# Designing a minibinder against an XRE-family regulator

The target is the transcriptional regulator with XRE-family HTH domain from Mucilaginibacter gotjawali, or possibly one domain of it.

Target sequence: MVDPKERNPDLVILGERIKKVRLEKGLTLKTLAHSIRKDAQSISRVEMGKLNPTYLYLLEVCKGLDINVSELLKGLSIDDNSEQPESSSSI

Starting binder: NLSPFEMYDEIEELFDELIDAAERGDYRLVRRLKRAVRRLIREFLRRFPNVSEVIRADIREILEMVDEIQ

Computed backbone of the complex, before any changes:
Amino acid sequence: MVDPKERNPDLVILGERIKKVRLEKGLTLKTLAHSIRKDAQSISRVEMGKLNPTYLYLLEVCKGLDINVSELLKGLSIDDNSEQPESSSSI
Amino acid sequence: NLSPFEMYDEIEELFDELIDAAERGDYRLVRRLKRAVRRLIREFLRRFPNVSEVIRADIREILEMVDEIQ
Repeated sequence: MVDPKERNPDLVILGERIKKVRLEKGLTLKTLAHSIRKDAQSISRVEMGKLNPTYLYLLEVCKGLDINVSELLKGLSIDDNSEQPESSSSI
Repeated sequence: NLSPFEMYDEIEELFDELIDAAERGDYRLVRRLKRAVRRLIREFLRRFPNVSEVIRADIREILEMVDEIQ
């Protein structure tokens, strides 16, 4: 089983936020994907931090979720001084 | 002792591994992963009948997508 810590931590956090919002809004993967004309598999990969979405892809996801993209990106790049998990390098 | 969310995450992980195997043409692994995902989904639905309707619907829709993968 692949350890999520082997993925980029910003992408993992971004994906977790997307999944949380999606489920809070009552949307299945298939329903969200259909509403924004994406594959359910690509959304799932973004949610798991396995796919680095383009900014435009992320904006389409946000339209499907009816949120502002800033809600997903808060604190990810500059403010991510995360060392809580012991990682071997930058991840 | 896995929570419903942890088990849901595992289902998504196996689903992604299944898609990766299918994209590579690793048909033996595809068959194995399809069985594993189906077992895990049935176990989830049996263990957590009271989880939210959206999570149950999502899991059932994932099962449908698994069944469509060659």

All structures and binding outcomes here come from computer prediction, not from measurement.

## D9->Q/E64->W

With D9->Q/E64->W, predicted affinity decreases relative to the starting design, which remains the incumbent (the best design so far). D9, on the binder's first helix, forms a salt bridge with target K19, while neutral glutamine finds no steady partner. E64, on the third helix, only grazes target K30, and tryptophan makes no lasting contact. Binder Y8 also loses its hydrogen bond to target R22. The missing charge pair is a plausible cause, though the changes are not separated.

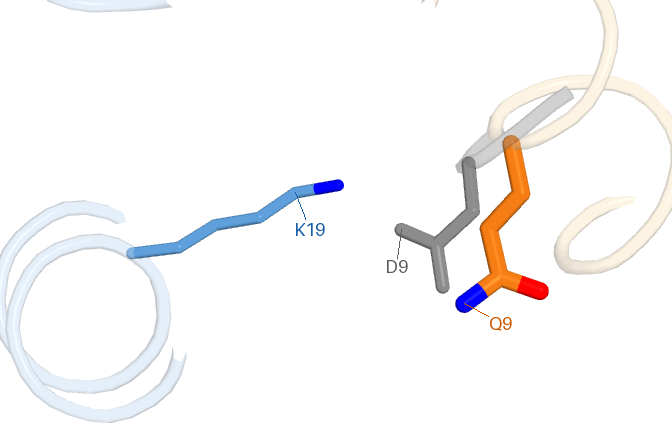
D9->Q beside target K19, with the old side chain in gray, the new one in orange and target residues in blue. In every panel, a dashed line is a polar contact in that particular model; the text follows the consensus of the predictions, so the two can differ.

## E13->M/I19->V

The variant E13->M/I19->V ranks lower than the incumbent. On the first helix, E13 pairs with target R7 and K50 and lies against M48. Methionine gives up those salt bridges and merely brushes M48. Valine at binder position 19 still meets target Q41, as isoleucine does. Trading charge pairs for so little packing may be the cost in this background.

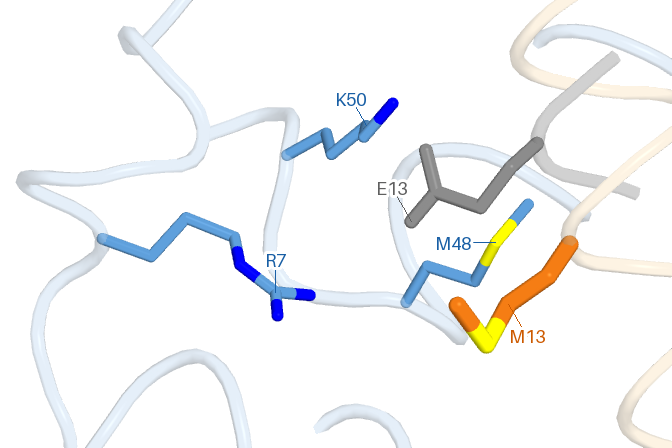
E13->M with target R7, M48 and K50.

## V54->D/A57->G

Computed binding goes down sharply with V54->D/A57->G, and the binder cannot be placed reliably. V54, on the third helix, normally rests on target L23, G26 and L27, a largely nonpolar patch that would poorly accommodate a charge. A57 only skims target T28, but glycine tends to destabilize helices, so either change could contribute.

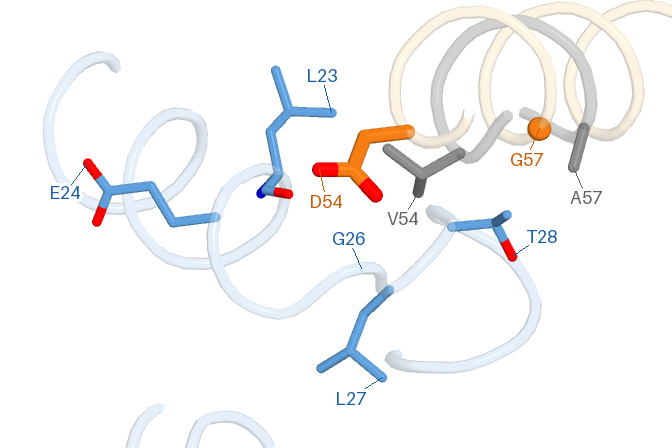
V54->D/A57->G near target L23, E24, G26, L27 and T28.

## D16->F/D58->W

D16->F/D58->W ranks far lower, with no dependable binding mode. In the incumbent, first-helix D16 forms salt bridges with target R45 and K50. Third-helix D58 pairs with target R22, fits against T28 and L29, and accepts a hydrogen bond from the L29 backbone. Large aromatics cannot reproduce those charge pairs and may also crowd the interface.

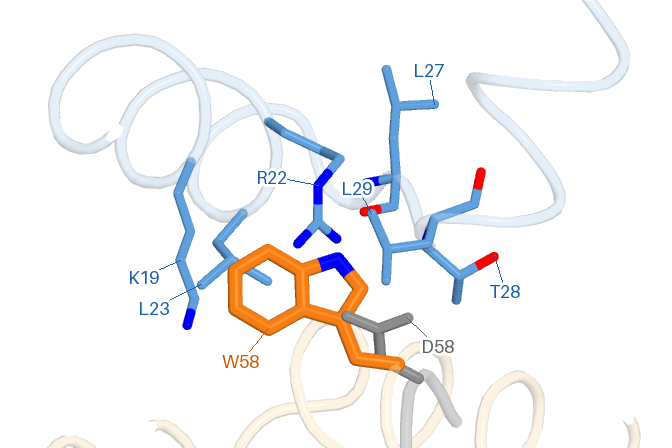
D58->W laid onto the earlier design's pose, among target K19, R22, L23, L27, T28 and L29.

## D16->V/R42->H

Predicted affinity increases greatly with D16->V/R42->H, and this variant becomes the incumbent. Valine surrenders the aspartate's salt bridges and packs against target S44, R45 and K50. Binder E12 and F15 now lie against S44 too, while E13 loses touch with M48 and K50.

Arginine and lysine have hydrocarbon stems, so a compact nonpolar residue can suit them and may let the helix settle closer. Position 42, on the second helix, has no steady target contact before or after. That makes V16 the likelier source of the gain, although an indirect effect of H42 remains possible.

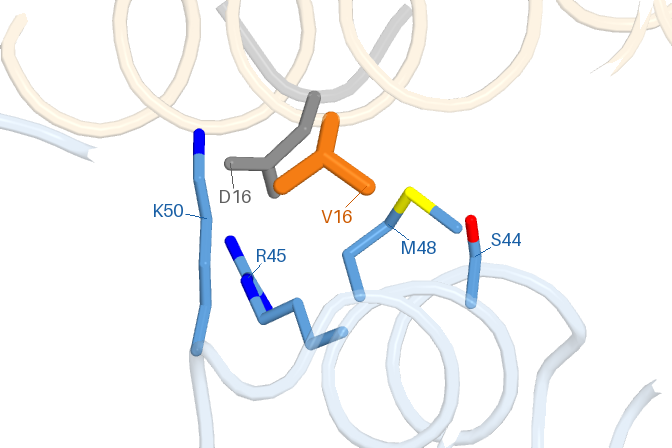
D16->V with target S44, R45, M48 and K50.

## D9->L/M65->Q

For D9->L/M65->Q, computed binding falls a long way. Leucine touches target K19 but cannot pair with its charge as D9 does. On the third helix, M65 covers target A40, whereas glutamine hydrogen-bonds to Q41 instead. Binder E61 also comes away from target T28. Each position swaps one kind of interaction for another, and the combined trade appears poor.

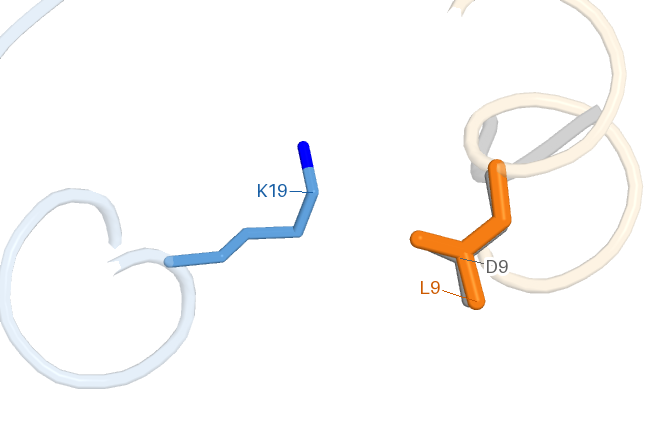
D9->L next to target K19.

## D20->N/D58->A

D20->N/D58->A lands far below the incumbent in the ranking, and its placement on the target is uncertain. Asparagine removes the charge that first-helix D20 offers target R45. Alanine removes the carboxylate through which D58 holds target R22 and the L29 backbone. Since neither replacement adds bulk, lost polar interactions are a better explanation than crowding.

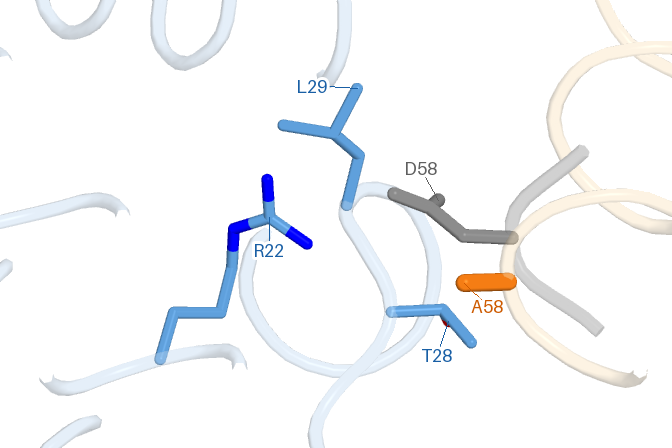
D58->A with target R22, T28 and L29.

## E13->P/D58->L

Predicted affinity decreases steeply with E13->P/D58->L, and no convincing complex emerges. Leucine is roughly aspartate's shape but can neither pair with target R22 nor accept the backbone hydrogen bond from L29. Proline removes E13's salt bridge to target R7 and probably distorts the first helix, so either change could be enough.

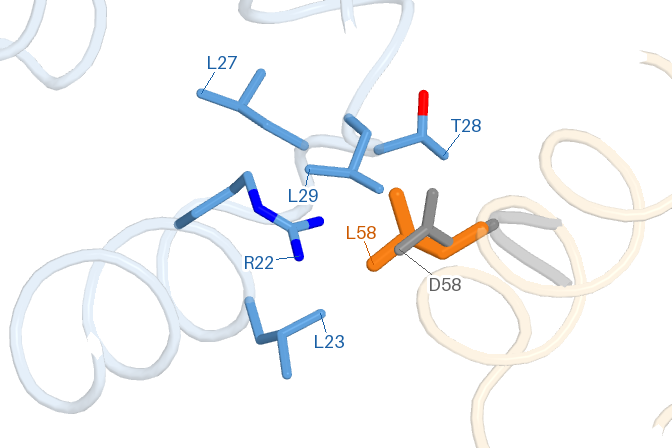
D58->L overlaid on the earlier design's pose, with target R22, L23, L27, T28 and L29.

## V16->Y/D20->L

The pair V16->Y/D20->L ranks much lower. Tyrosine lies against target R45, M48 and K50 but misses S44, which valine reaches, and binder E12 loses its hold on S44 as well. Leucine drops D20's salt bridge to R45 and gains nothing steady. The ring may prop the helix away from S44, compounding the loss of charge.

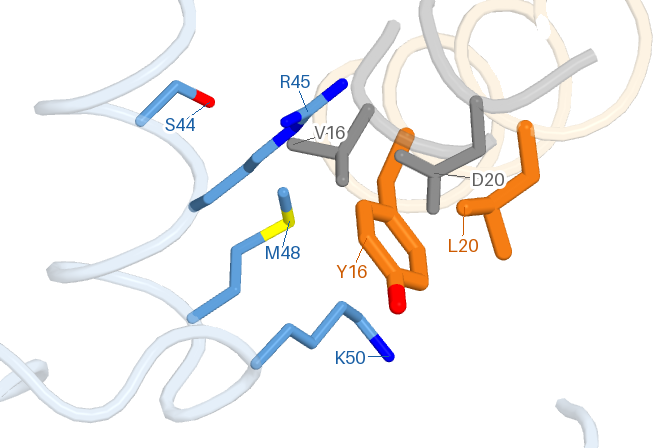
V16->Y/D20->L with target S44, R45, M48 and K50.

## D58->V/E61->Y

With D58->V/E61->Y, computed binding goes down heavily and the binder has no trustworthy position. Valine cannot make D58's polar bonds to target R22 and L29. One helical turn along, tyrosine replaces E61, which hydrogen-bonds to target T28 and packs against T28 and K30. The result resembles the earlier D58 replacements, so it says little about tyrosine itself.

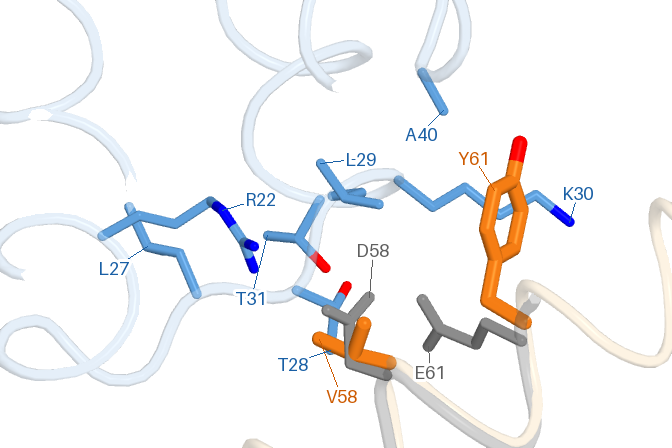
D58->V/E61->Y placed on the earlier design's pose, near target R22, L27, T28, L29, K30, T31 and A40.

## V54->L/I62->W

V54->L/I62->W decreases predicted affinity. Leucine keeps valine's contacts with target L23, G26 and L27 and adds T28. Tryptophan, also on the third helix, sits on target L29 as I62 does. Elsewhere, binder Y8 loses its packing on target K19 and L23, and E61 its hydrogen bond to T28. The larger side chains may shift the binder enough to disturb other contacts.

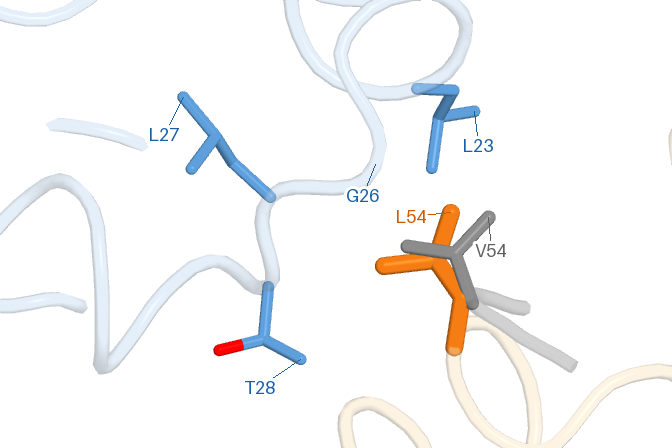
V54->L against target L23, G26, L27 and T28.

## E13->S/D58->F

The ranking drops substantially for E13->S/D58->F, which has no well-defined docked arrangement. Serine is too short and uncharged to replace E13's salt bridge with target R7. Phenylalanine offers nothing polar to target R22 or the L29 backbone. Nonpolar residues of very different sizes at position 58 have now shared this outcome, which suggests that the carboxylate matters, although each came with another change.

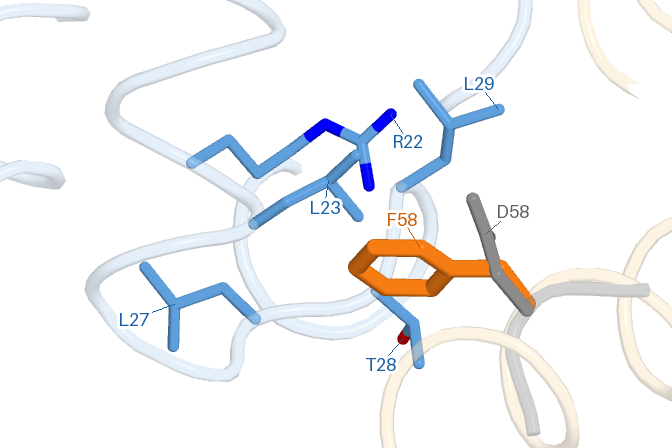
D58->F superimposed on the earlier design's pose, with target R22, L23, L27, T28 and L29.

## A57->G/I62->L

Computed binding goes down markedly with A57->G/I62->L. Glycine, like alanine, has only marginal contact with target T28. I62 packs against target L29, but leucine hardly reaches it, despite having the same atoms. Branching may therefore matter here, and glycine may also loosen the third helix.

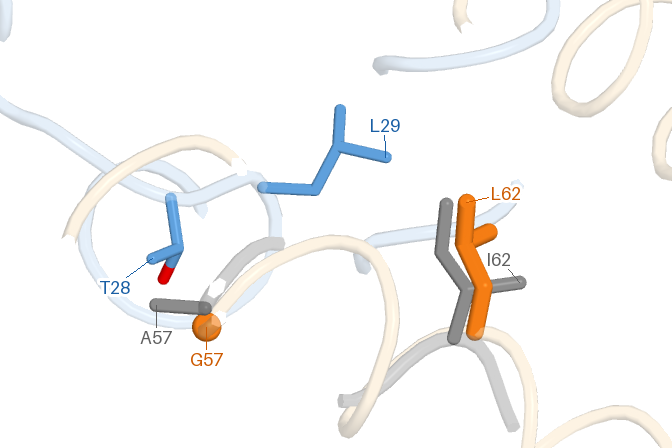
A57->G/I62->L beside target T28 and L29.

## E13->M/I69->V

E13->M/I69->V ranks higher and takes over as the incumbent, carrying V16 and H42 with it. Methionine exchanges E13's salt bridge to target R7 for packing against R7, M48 and K50. Binder F15 also gains contact with target Q41, and V54 with T28. Position 69, in a loop, has no steady target contact with either residue.

The same methionine appeared earlier in a lower-ranked variant, where it scarcely met M48. With V16 present, E13 has already lost its K50 pairing, so there may be less to give up and a better fit to gain. The accompanying change also differs, so this remains an inference.

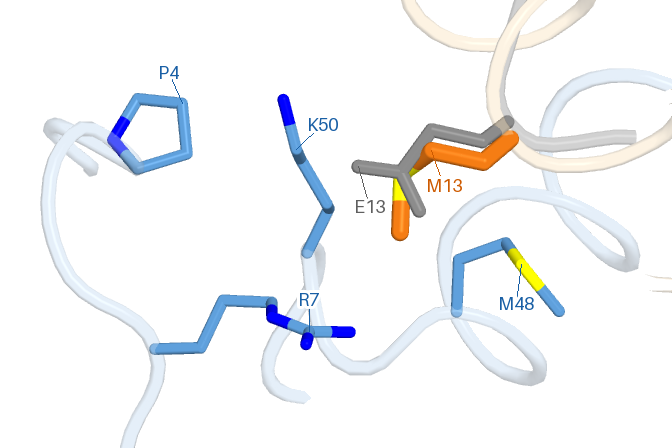
E13->M among target P4, R7, M48 and K50.

## D9->H/E12->A

Predicted affinity decreases with D9->H/E12->A. Histidine hydrogen-bonds to target K19 and touches M48, but D9's salt bridge is gone. First-helix E12 also pairs with K19, hydrogen-bonds to S44 and packs against L29, S44, E47 and M48. Alanine retains only M48. Relieving the repulsion between E12 and target E47, and gaining a salt bridge from binder E64 to target K30, apparently does not compensate.

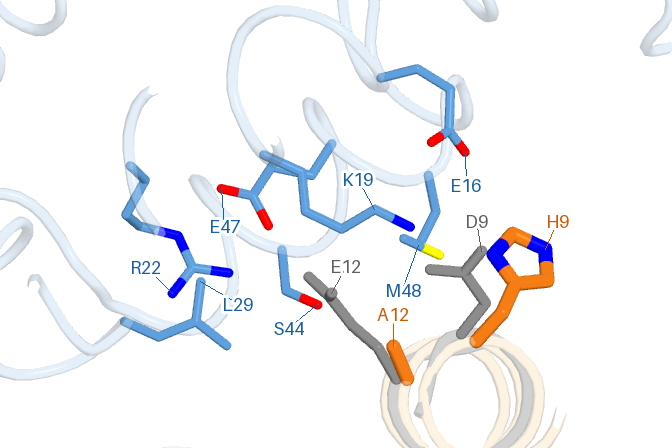
D9->H/E12->A with target E16, K19, R22, L29, S44, E47 and M48.

## Y8->W/E64->W

Y8->W/E64->W sends computed binding well below the incumbent's. On the first helix, tryptophan preserves Y8's packing on target K19 and L23 but not its hydrogen bond to R22. W64 again finds no steady partner, where glutamate lightly touches target K30. The lost hydrogen bond may contribute, but the contacts do not readily explain so large a drop.

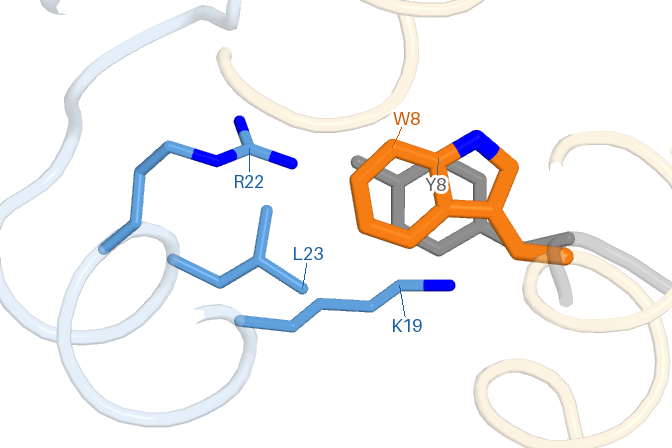
Y8->W near target K19, R22 and L23.

## Y8->F/V16->Y

The variant Y8->F/V16->Y ranks far lower. Phenylalanine lacks the hydroxyl that bonds to target R22, and it keeps K19 while losing L23. Y16 touches target R45 and K50, but misses the S44 and M48 contacts that valine makes in this incumbent. Binder E12 and F15 also leave S44. Both Y16 variants lose contact with this serine, supporting the idea that the ring is too bulky.

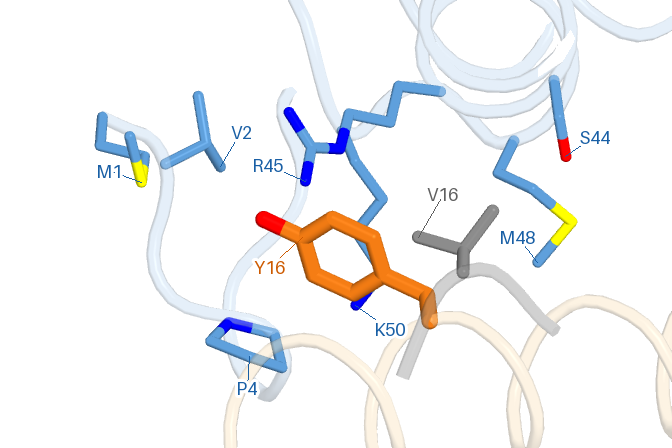
V16->Y with target M1, V2, P4, S44, R45, M48 and K50.

## D9->E/F15->L

With D9->E/F15->L, computed binding goes down. Glutamate keeps the negative charge, yet loses the salt bridge to target K19 and ends up near the like-charged target E16. Reach thus seems to matter alongside charge. First-helix F15 packs on target Q41 and S44, whereas leucine only grazes S44, which may add to the loss.

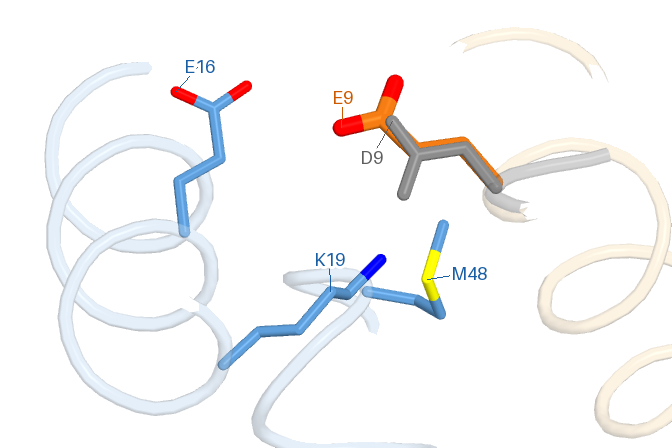
D9->E with target E16, K19 and M48.

## Y8->R/E61->F

Predicted affinity is essentially unchanged by Y8->R/E61->F, and the incumbent stays. Arginine loses the tyrosine's packing and hydrogen bond, and puts a positive charge near target K19. Phenylalanine gives up E61's hold on target T28 but packs against L29, K30 and A40. Binder E12 also loses its S44 contacts, along with its unfavorable approach to E47. The new aromatic packing may offset the losses, though neither change is tested alone.

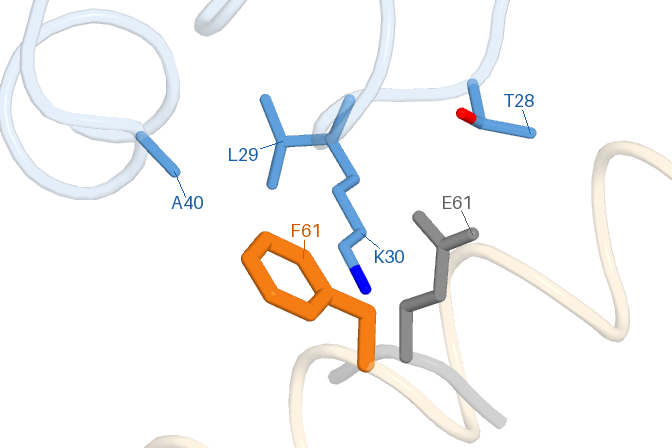
E61->F with target T28, L29, K30 and A40.

## The best design and what this target wants

The best design carries E13->M/D16->V/R42->H/I69->V. It ranks far higher than the start, and its interface is predicted with confidence.

Final binder: NLSPFEMYDEIEMLFVELIDAAERGDYRLVRRLKRAVRRLIHEFLRRFPNVSEVIRADIREILEMVDEVQ

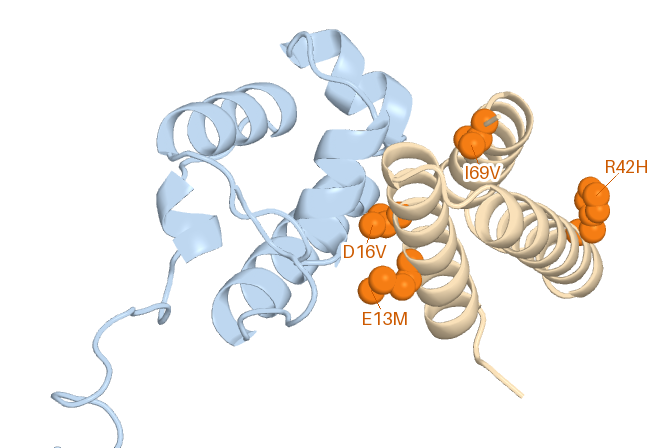
The whole final complex, with the target in pale blue, the binder in pale orange and side chains that differ from the start as orange spheres.

Along the binder's first helix, the predictions favor a nonpolar center flanked by acids. A compact valine at 16 fits against target S44, R45, M48 and K50, and in that setting methionine suits position 13. F15 and I19 cover target Q41. On one side, D9 and E12 pair with target K19, with aspartate apparently the right length at 9. On the other, D20 pairs with target R45 and K50, and binder E23 with R45. Y8 supplies packing and a hydrogen bond to target R22, though a variant without it holds level when F61 is present.

On the third helix, the clearest predicted preference is aspartate at 58, engaging target R22 and the L29 backbone. Around it, the predictions favor nonpolar residues of moderate size: V54 and I55 on target L23, I62 on L29 and M65 on A40. Position 61 works with glutamate and may also accept phenylalanine. H42 and V69 are carried along without steady target contacts.

The predictions argue against nonpolar replacements for D58, aromatics at 16, a charge at 54, tryptophan at 64, and glycine or proline within the contacting helices. Every variant changes two positions, so these preferences are firmest where the same pattern recurs with different partners.